# Side-chain swaps in a nanobody against a RelE/ParE family toxin

Target, a type II toxin-antitoxin system RelE/ParE family toxin from Pseudomonadota: MKISWRPRAADDFDALITTSNSGHVAHASRDKSLVETRIQQIIRFDTLGRKTRRVGVRELHIEGTPYVVVSQRIDEEILILRMFSNGSAVQAR

Starting binder, a 120-residue nanobody: QVQLQESGGGLVQAGGSLRLSCAASGSTFSKSLMGWYRQAPGKQRELLASIGPLGLTMYADSVKDRFTISRDNAKNTVYLQINSLKPEDTAVYYCNSLTFNPRRQVDEYWGQGTQVTVSS

Folding the sequences together gives this model.
């Protein structure tokens, strides 16, 4: 199984360590670990996340974080399209 | 590099239980998604369960009521408790490790497997 990243998704992922919590590096590290775990589980569990109107595209809220990961599965490849926070996804705390 | 070694397999009567262990050596256990798979003769390898560094688990529907994955980060060890064993659970059980590398790809490692045989 190959995983690929759109440039925006790679930037979004790298920004996870940038703390908006002013000095709370431990929360950013925890959130990154949870996001990484779920992305790796998307690779393994092909029904993880809710379907969208685009073929093969799913959205997964990362429980315990404000983040949503958008991925696309085509055959045996996973493309990470975006990660974002806030709005409707944040309320799933 | 990561080396994984499974143990705890063997012959058990139907209805019995086993606890499988997977000891990790070499490096990145504390950052890895650990998992258990099994493969019966003539069948494809089947994902059973996974557990992340902070304990976030996921199970295949076929086993979620009978199998429990856990990890001990201090001992670099992941476990699979398998209960209410049935003859169809007979397989080689494999430990697996996934870790993101600096290029946002995953490095995947496998153990050599441990045989579980369930007699009726």
């Amino acid at each position: 199984m190959k995983i690929s990243w759109r440039p925006r998704a790679a930037d979004d992922f790298d920004a996870l360590i940038t703390t908006s919590n002013s000095g709370h590096v431990a929360h950013a590290s925890r959130d990154k670990s949870l996001v990484e775990t779920r992305i790796q589980q998307i690779i393994r569990f092909d029904t993880l996340g809710r379907k969208t109107r685009r073929v093969g595209v799913r959205e997964l809220h990362i429980e315990g974080t404000p983040y949503v990961v958008v991925s696309q599965r085509i055959d045996e490849e996973i493309l990470i399209l975006r990660m974002f926070s806030n709005g409707s996804a944040v309320q799933a705390r | 590099q990561v080396q994984l070694q499974e143990s705890g397999g063997g012959l058990v009567q139907a209805g019995g239980s086993l606890r499988l262990s997977c000891a990790a050596s070499g490096s990145t256990f504390s950052k890895s998604l650990m998992g258990w798979y099994r493969q019966a003769p003539g069948k494809q390898r089947e994902l059973l369960a996974s557990i992340g560094p902070l304990g976030l688990t996921m199970y295949a529907d076929s086993v979620k009521d009978r199998f429990t994955i856990s990890r001990d980060n201090a001992k670099n060890t992941v476990y699979l408790q398998i209960n209410s064993l049935k003859p169809e659970d007979t397989a080689v059980y494999y430990c697996n490790s996934l870790t993101f590398n600096p290029r946002r790809q995953v490095d995947e490692y496998w153990g050599q497997g441990t045989q579980v045989t369930v007699s009726s």

The site centred on a helical stretch of the target from Arg30 to Leu48, together with the N-terminal strand around Ile3 and Trp5. The binder's CDR2 lay along the helix, with Leu54, Leu56 and Met58 supplying nonpolar contacts. Its framework residues Tyr37 and Leu47 met target Arg44, while CDR3 reached both helix and strand.

Residues are numbered sequentially along each chain, not by an antibody scheme. All structures were computer models, and every effect on binding was predicted from them rather than measured. Each variant was built on, and compared with, the best design so far, called the incumbent.

## Variant 1: S50V/L54H

Relative to the starting design, S50V/L54H made the predicted interaction far weaker. In CDR2, Ser50 had hydrogen-bonded to target Gln41, and Leu54 had rested against target Arg30, Ser33 and Leu34. Valine lacks the hydroxyl and histidine is more polar than leucine, so either could have been costly. The variant could not be placed reliably on the target.

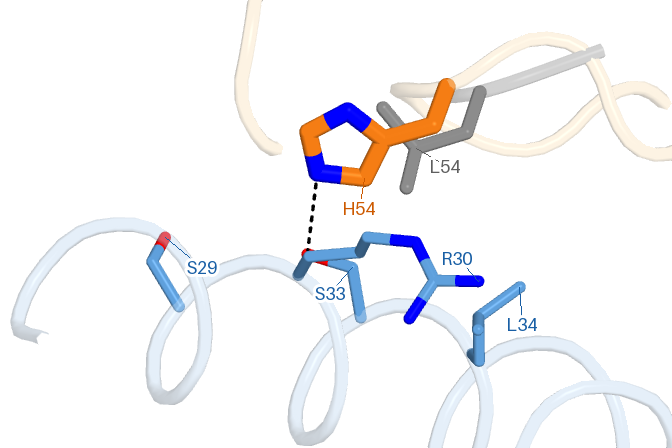
L54H, with the old side chain in gray, the new one in orange, and target Ser29, Arg30, Ser33 and Leu34 in blue. Each close-up shows one of several predicted models, with close polar atoms joined by dashes; the discussion ignores those that don't recur across predictions.

## Variant 2: R104L

The R104L change seemed to hurt predicted binding. At this CDR3 position, leucine kept arginine's backbone hydrogen bond to target Trp5 and its packing against Trp5, Ala10 and Phe13. It could not keep the salt bridge to target Asp14, a plausible cost, although binder Leu98 and Gln105 also lost contacts.

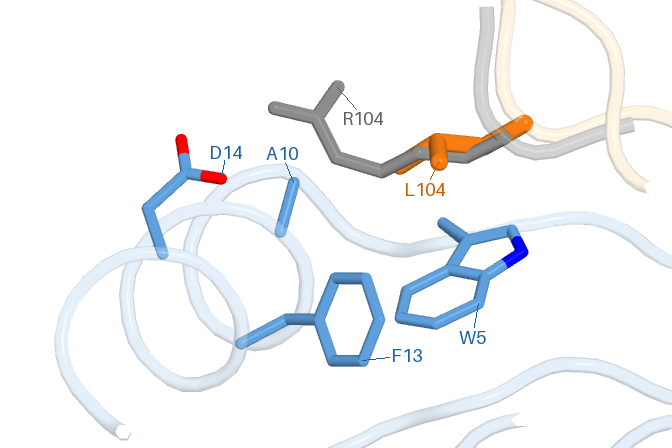
R104L beside target Trp5, Ala10, Phe13 and Asp14.

## Variant 3: L98I/V106P

The L98I/V106P variant and the incumbent were predicted to bind about equally. In CDR3, Ile98 still leaned on target Arg44 but lost leucine's packing and backbone hydrogen bond with Gln40. Pro106 gave up valine's contact with target Ile43 and only grazed Gln40. New CDR2 contacts with target Gln41 and Phe45 may have compensated. The starting design stayed.

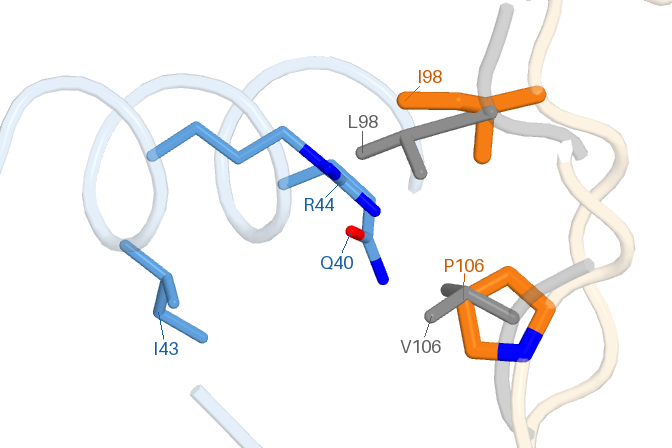
L98I/V106P with target Gln40, Ile43 and Arg44.

## Variant 4: L56Y

With L56Y, the binder's modelled hold on the target loosened. Leu56 in CDR2 had lain across target Thr37 and Arg38, whereas tyrosine packed against Arg38 alone. A flat, rigid ring probably followed the helix surface less closely than a branched aliphatic chain.

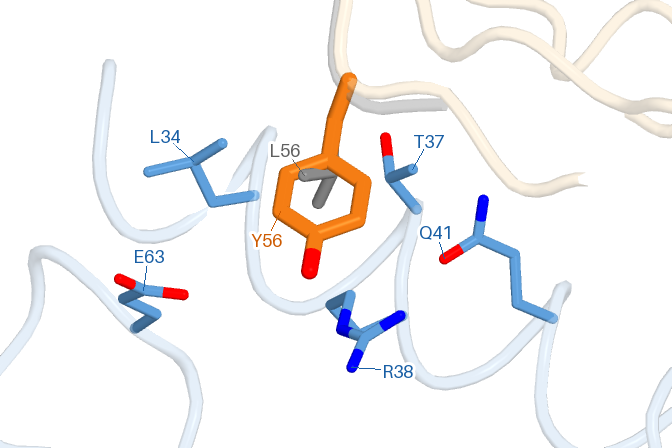
L56Y among target Leu34, Thr37, Arg38, Gln41 and Glu63.

## Variant 5: L98A/V106T

What L98A/V106T did was boost predicted binding. In CDR3, Thr106 traded valine's contact with target Ile43 for a hydrogen bond to the backbone of target Ile3. Ala98 lost leucine's contacts with target Gln40 and only brushed Arg44, while binder Ser50 gained packing against target Gln41 and Phe45.

Threonine resembles valine in shape but offers a hydroxyl, which may suit the polar backbone of a strand. Neither swap was tested alone, so the credit belonged to the pair. Both were carried forward in the new incumbent.

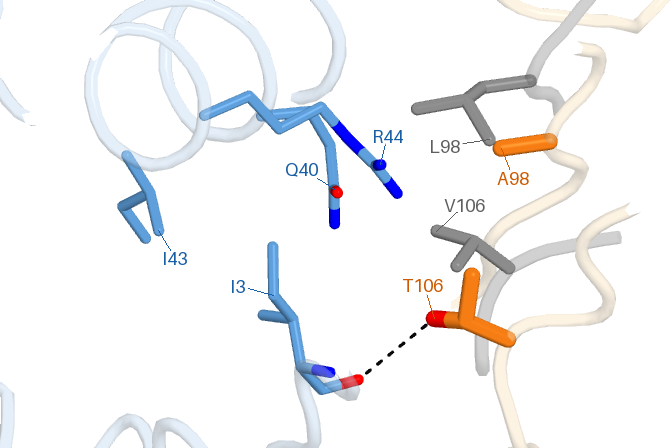
L98A/V106T with target Ile3, Gln40, Ile43 and Arg44.

## Variant 6: T57D

Relative to the new incumbent, T57D made the computed interaction weaker. Thr57 in CDR2 had formed a backbone hydrogen bond to target Arg38, but aspartate only skimmed Arg38 and Gln41. Its negative charge found no salt bridge with the arginine, and the swap may have shifted the backbone out of bonding position.

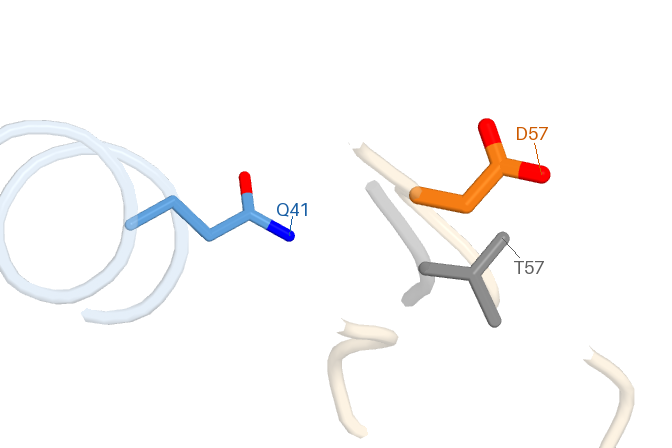
T57D next to target Gln41.

## Variant 7: L33Y

The L33Y change seemed to hurt predicted binding badly. Leu33 in CDR1 had touched target Arg44. Tyrosine instead hydrogen-bonded to target Glu36 and packed against Glu36 and Thr37, while binder Phe100 lost its own contact with that threonine. The ring may have crowded Phe100, though the contacts alone did not explain so large a loss.

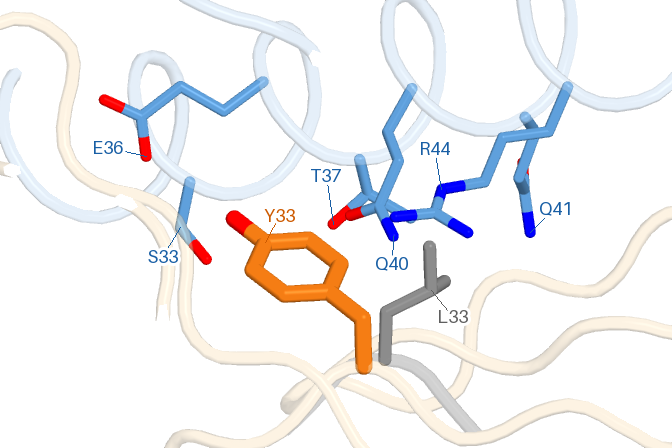
L33Y among target Ser33, Glu36, Thr37, Gln40, Gln41 and Arg44.

## Variant 8: N96R

Set against the incumbent, the N96R variant was predicted to bind far more weakly. Asn96, at the base of CDR3, had scarcely reached target Arg44. The swap put a second positive charge close to that residue, making repulsion a likely cause. Binder Leu33 also left target Arg44, and binder Ser50 lost its packing.

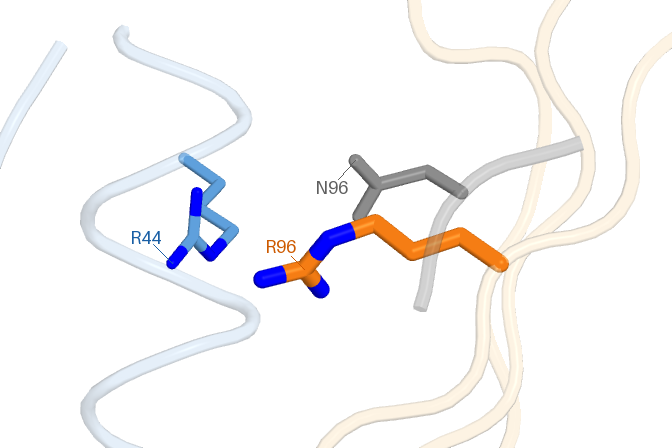
N96R next to target Arg44.

## Variant 9: R104M

With R104M, the modelled hold was essentially unchanged. Unlike in the starting design, binder Arg104 had no consistent target contact in this incumbent, and methionine made none either. There was apparently little to lose or gain in this arrangement of CDR3, and the swap was not kept.

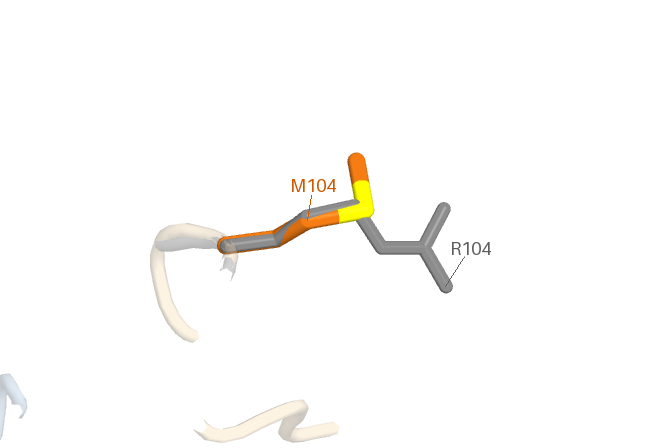
R104M, with no target residue near enough to be drawn.

## Variant 10: L56F

The effect of L56F was to reduce predicted binding. Phenylalanine preserved the backbone hydrogen bond to target Gln41 and the packing against Arg38, but lost Thr37. Next door, binder Thr57 lost its backbone bond to target Arg38. The resemblance to L56Y suggested that the ring itself fitted poorly, with or without a hydroxyl.

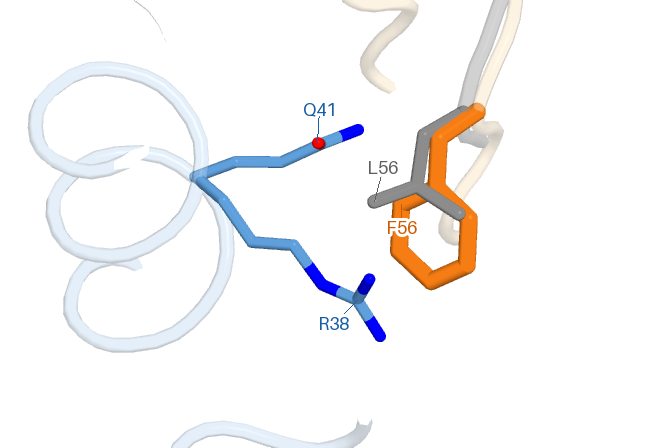
L56F with target Arg38 and Gln41, the old binder superimposed on the new pose.

## Variant 11: L33E/Y59F

Compared with the incumbent, L33E/Y59F weakened the predicted interaction. Binder Glu33 lost leucine's packing against target Arg44 and made only glancing contact with Thr37, Gln40 and Gln41. Position 59 in CDR2 just brushed target Phe45 with either ring. An unpaired charge at position 33 was a plausible liability, but the swaps were not separated.

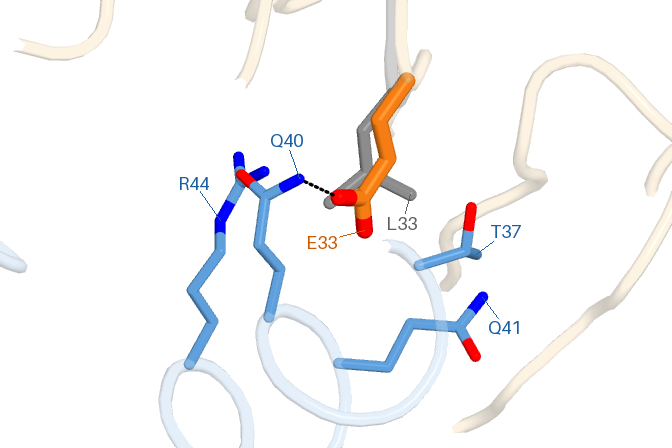
L33E with target Thr37, Gln40, Gln41 and Arg44.

## Variant 12: G52R

The G52R change appeared to hurt computed binding severely. Gly52 in CDR2 had sat just within reach of target Thr37 and Gln41, and the variant yielded no dependable pose. A long side chain probably lacked room there, and its charge may have been unwelcome near target Arg38.

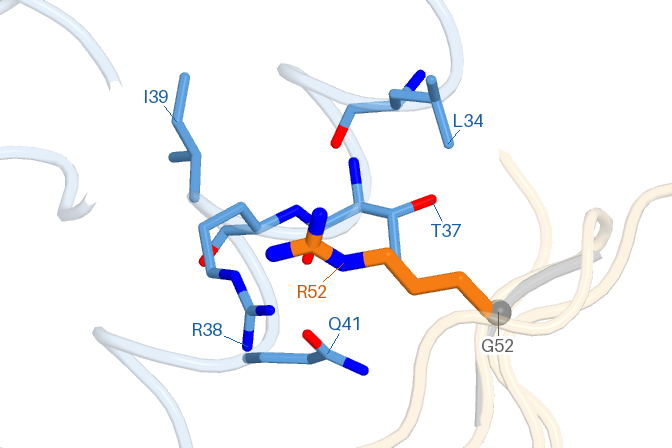
G52R overlaid on the earlier design's pose, with target Leu34, Thr37, Arg38, Ile39 and Gln41.

## Variant 13: G52L/T57I

The G52L/T57I variant was expected to bind more weakly than the incumbent. Binder Leu52 packed against target Thr37, Arg38 and Gln41, where glycine had offered little. However, binder Ile57 lacked threonine's backbone bond to target Arg38, and binder Leu56 came away from target Thr37. The added bulk may have made its contacts at the expense of the surrounding loop.

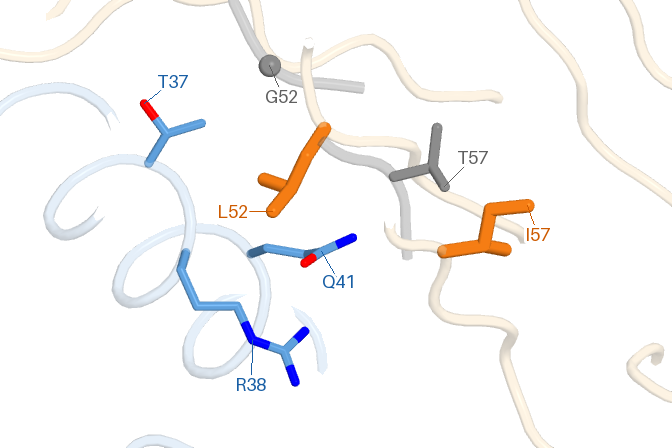
G52L/T57I beside target Thr37, Arg38 and Gln41.

## Variant 14: P102R

With P102R, the binder's predicted hold tightened. Pro102 in CDR3 had nestled against target Trp5, Ala10, Phe13 and Glu36, yet arginine made no lasting contact, so its own interactions did not explain the gain.

The loop around it seemed to have rearranged. Binder Phe100 gained contact with target Ile3, and binder Arg104 now packed against target Trp5 and Ala10 and bonded to Trp5 backbone to backbone. Removing proline's constraint may have let CDR3 pair better with the target strand. P102R joined L98A/V106T in the incumbent.

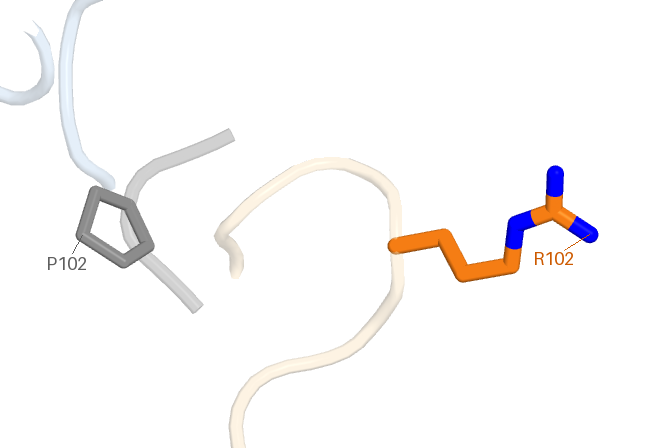
P102R, with the old binder superimposed on the new pose and no target residue near enough to be drawn.

## Variant 15: S50R/R104Y

What S50R/R104Y did was sharply reduce predicted binding. Binder Ser50 had hydrogen-bonded to target Gln41 through both backbone and side chain, and binder Arg104 had held CDR3 against target Trp5. No trustworthy pose emerged. Arginine may have been too large for the serine's place, but either swap could have done the damage.

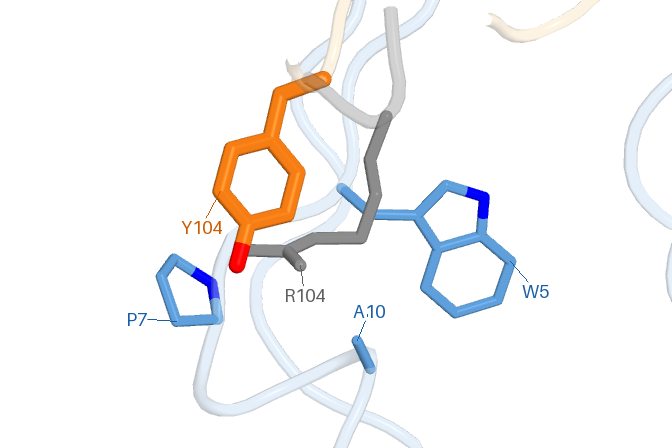
R104Y overlaid on the earlier design's pose, with target Trp5, Pro7 and Ala10.

## Variant 16: G52I/P53I

Relative to the incumbent, G52I/P53I made the modelled interaction weaker. In CDR2, Ile52 packed against target Thr37 and Gln41, while Ile53 lost proline's light touch on target Ser33 and Thr37. Binder Leu54 parted from target Arg30, and binder Leu56 again parted from target Thr37. This fitted the idea that bulk at position 52 displaced its neighbours, although losing the proline could also have reshaped the loop.

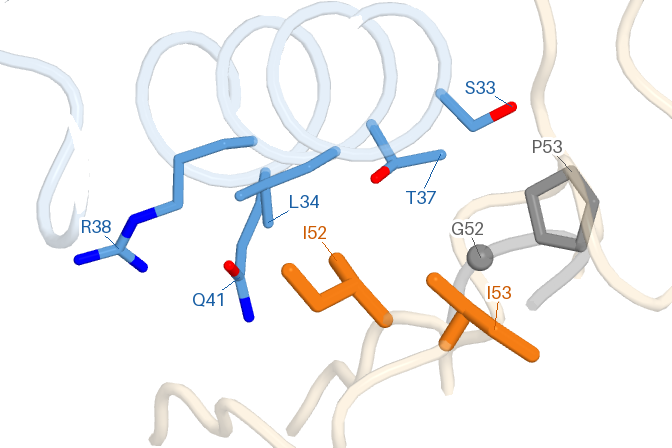
G52I/P53I along target Ser33, Leu34, Thr37, Arg38 and Gln41.

## Variant 17: L56T/A98L

The L56T/A98L change seemed to hurt predicted binding greatly. Binder Leu56 had covered target Leu34, Thr37 and Arg38, a span probably beyond the shorter, more polar threonine. Binder Ala98 had only grazed target Gln40 and Arg44, and restoring leucine undid half of an earlier favorable pair. Without a reliable pose, the two effects could not be untangled.

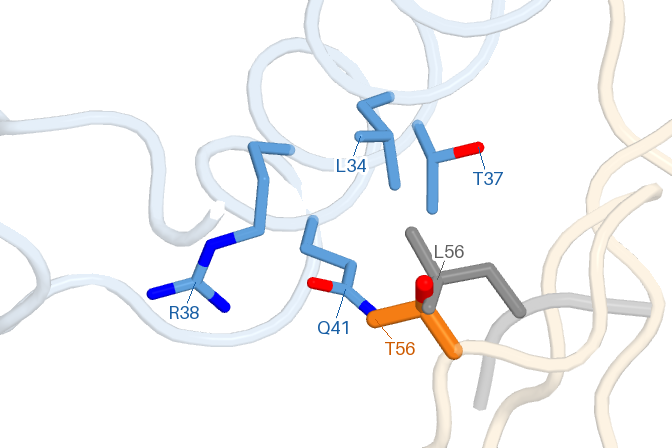
L56T overlaid on the earlier design's pose, with target Leu34, Thr37, Arg38 and Gln41.

## Variant 18: G52Y/T106I

Against the incumbent, the G52Y/T106I variant was predicted to bind far more weakly. Binder Thr106 had bonded to the backbone of target Ile3 through both its own backbone and its hydroxyl, a group isoleucine lacks. Tyrosine put a large ring where binder Gly52 had approached target Thr37 and Gln41. Both swaps were plausible causes, but the model gave no convincing placement to inspect.

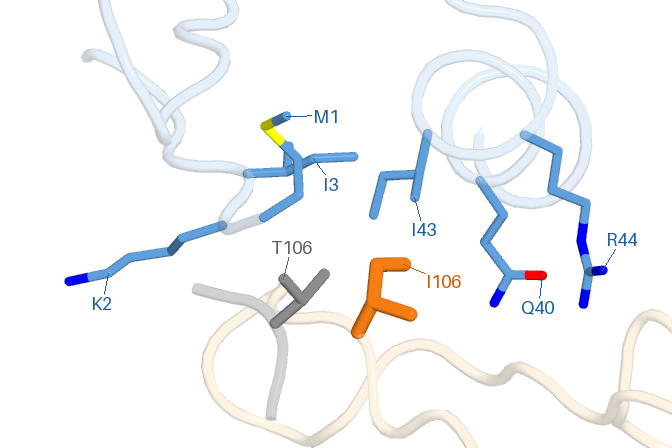
T106I overlaid on the earlier design's pose, with target Met1, Lys2, Ile3, Gln40, Ile43 and Arg44.

## Variant 19: T57Y/R104Q

With T57Y/R104Q, the computed hold loosened. Binder Tyr57 kept the backbone bond to target Arg38, although neighbouring Met58 shifted from target Arg38 and Gln41 toward Leu48. Binder Gln104 still touched target Trp5 but lost the backbone pairing with it and the contact with Ala10. Looser attachment to the strand, the shift in CDR2, or both could have been responsible.

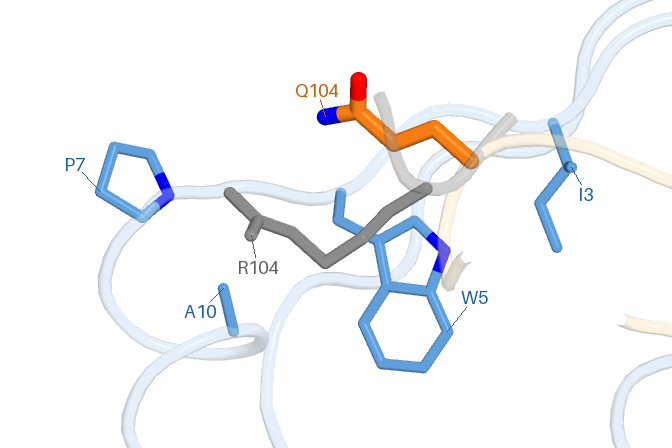
R104Q beside target Ile3, Trp5, Pro7 and Ala10.

## The resulting design: L98A/P102R/V106T

The best design overall carried L98A/P102R/V106T. It was predicted to bind far better than the start, and its interface was modelled with confidence.

Final sequence: QVQLQESGGGLVQAGGSLRLSCAASGSTFSKSLMGWYRQAPGKQRELLASIGPLGLTMYADSVKDRFTISRDNAKNTVYLQINSLKPEDTAVYYCNSATFNRRRQTDEYWGQGTQVTVSS

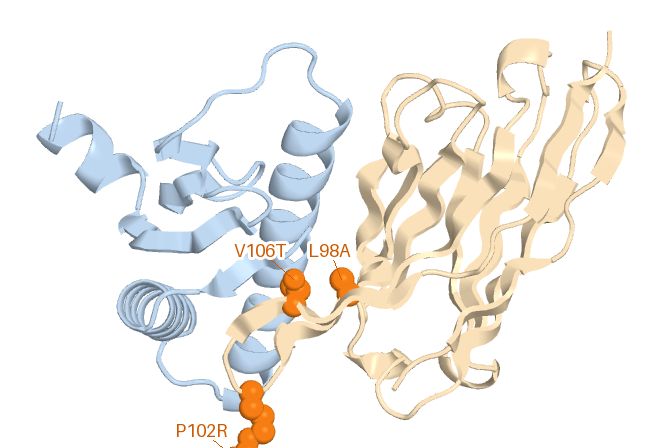
The whole final complex, with the target in pale blue, the binder in pale orange and the side chains changed by L98A/P102R/V106T as orange spheres.

## What this target wants from a binder

Along the target helix, the predictions favored a close-fitting CDR2. Small, polar Ser50 bonded to target Gln41, the backbone of binder Thr57 bonded to target Arg38, and the binder's nonpolar Leu54, Leu56 and Met58 covered the helix surface. Glycine was preferred at binder position 52, since every variant with a side chain there fared worse, though only arginine was tested alone. Binder Leu33, Tyr37 and Leu47 extended the packing from target Gln40 to Leu48.

At the target strand, the predictions favored a CDR3 able to pair backbone to backbone, with binder Arg104 on target Trp5 and binder Thr106 on target Ile3. A small hydroxyl-bearing residue at binder position 106 did well together with alanine at 98, and arginine did better than proline at 102. The aromatic binder Phe100 bridged strand and helix, and the acidic binder Glu108 complemented target Arg44.

The models argued against positive charge beside target Arg44 and, on the binder, against aromatic rings at 56, tyrosine at 33, aspartate at 57 and bulk at 52. New contacts from a larger side chain often came with losses among its neighbours, so the predictions favored swaps that served the fit of the whole loop.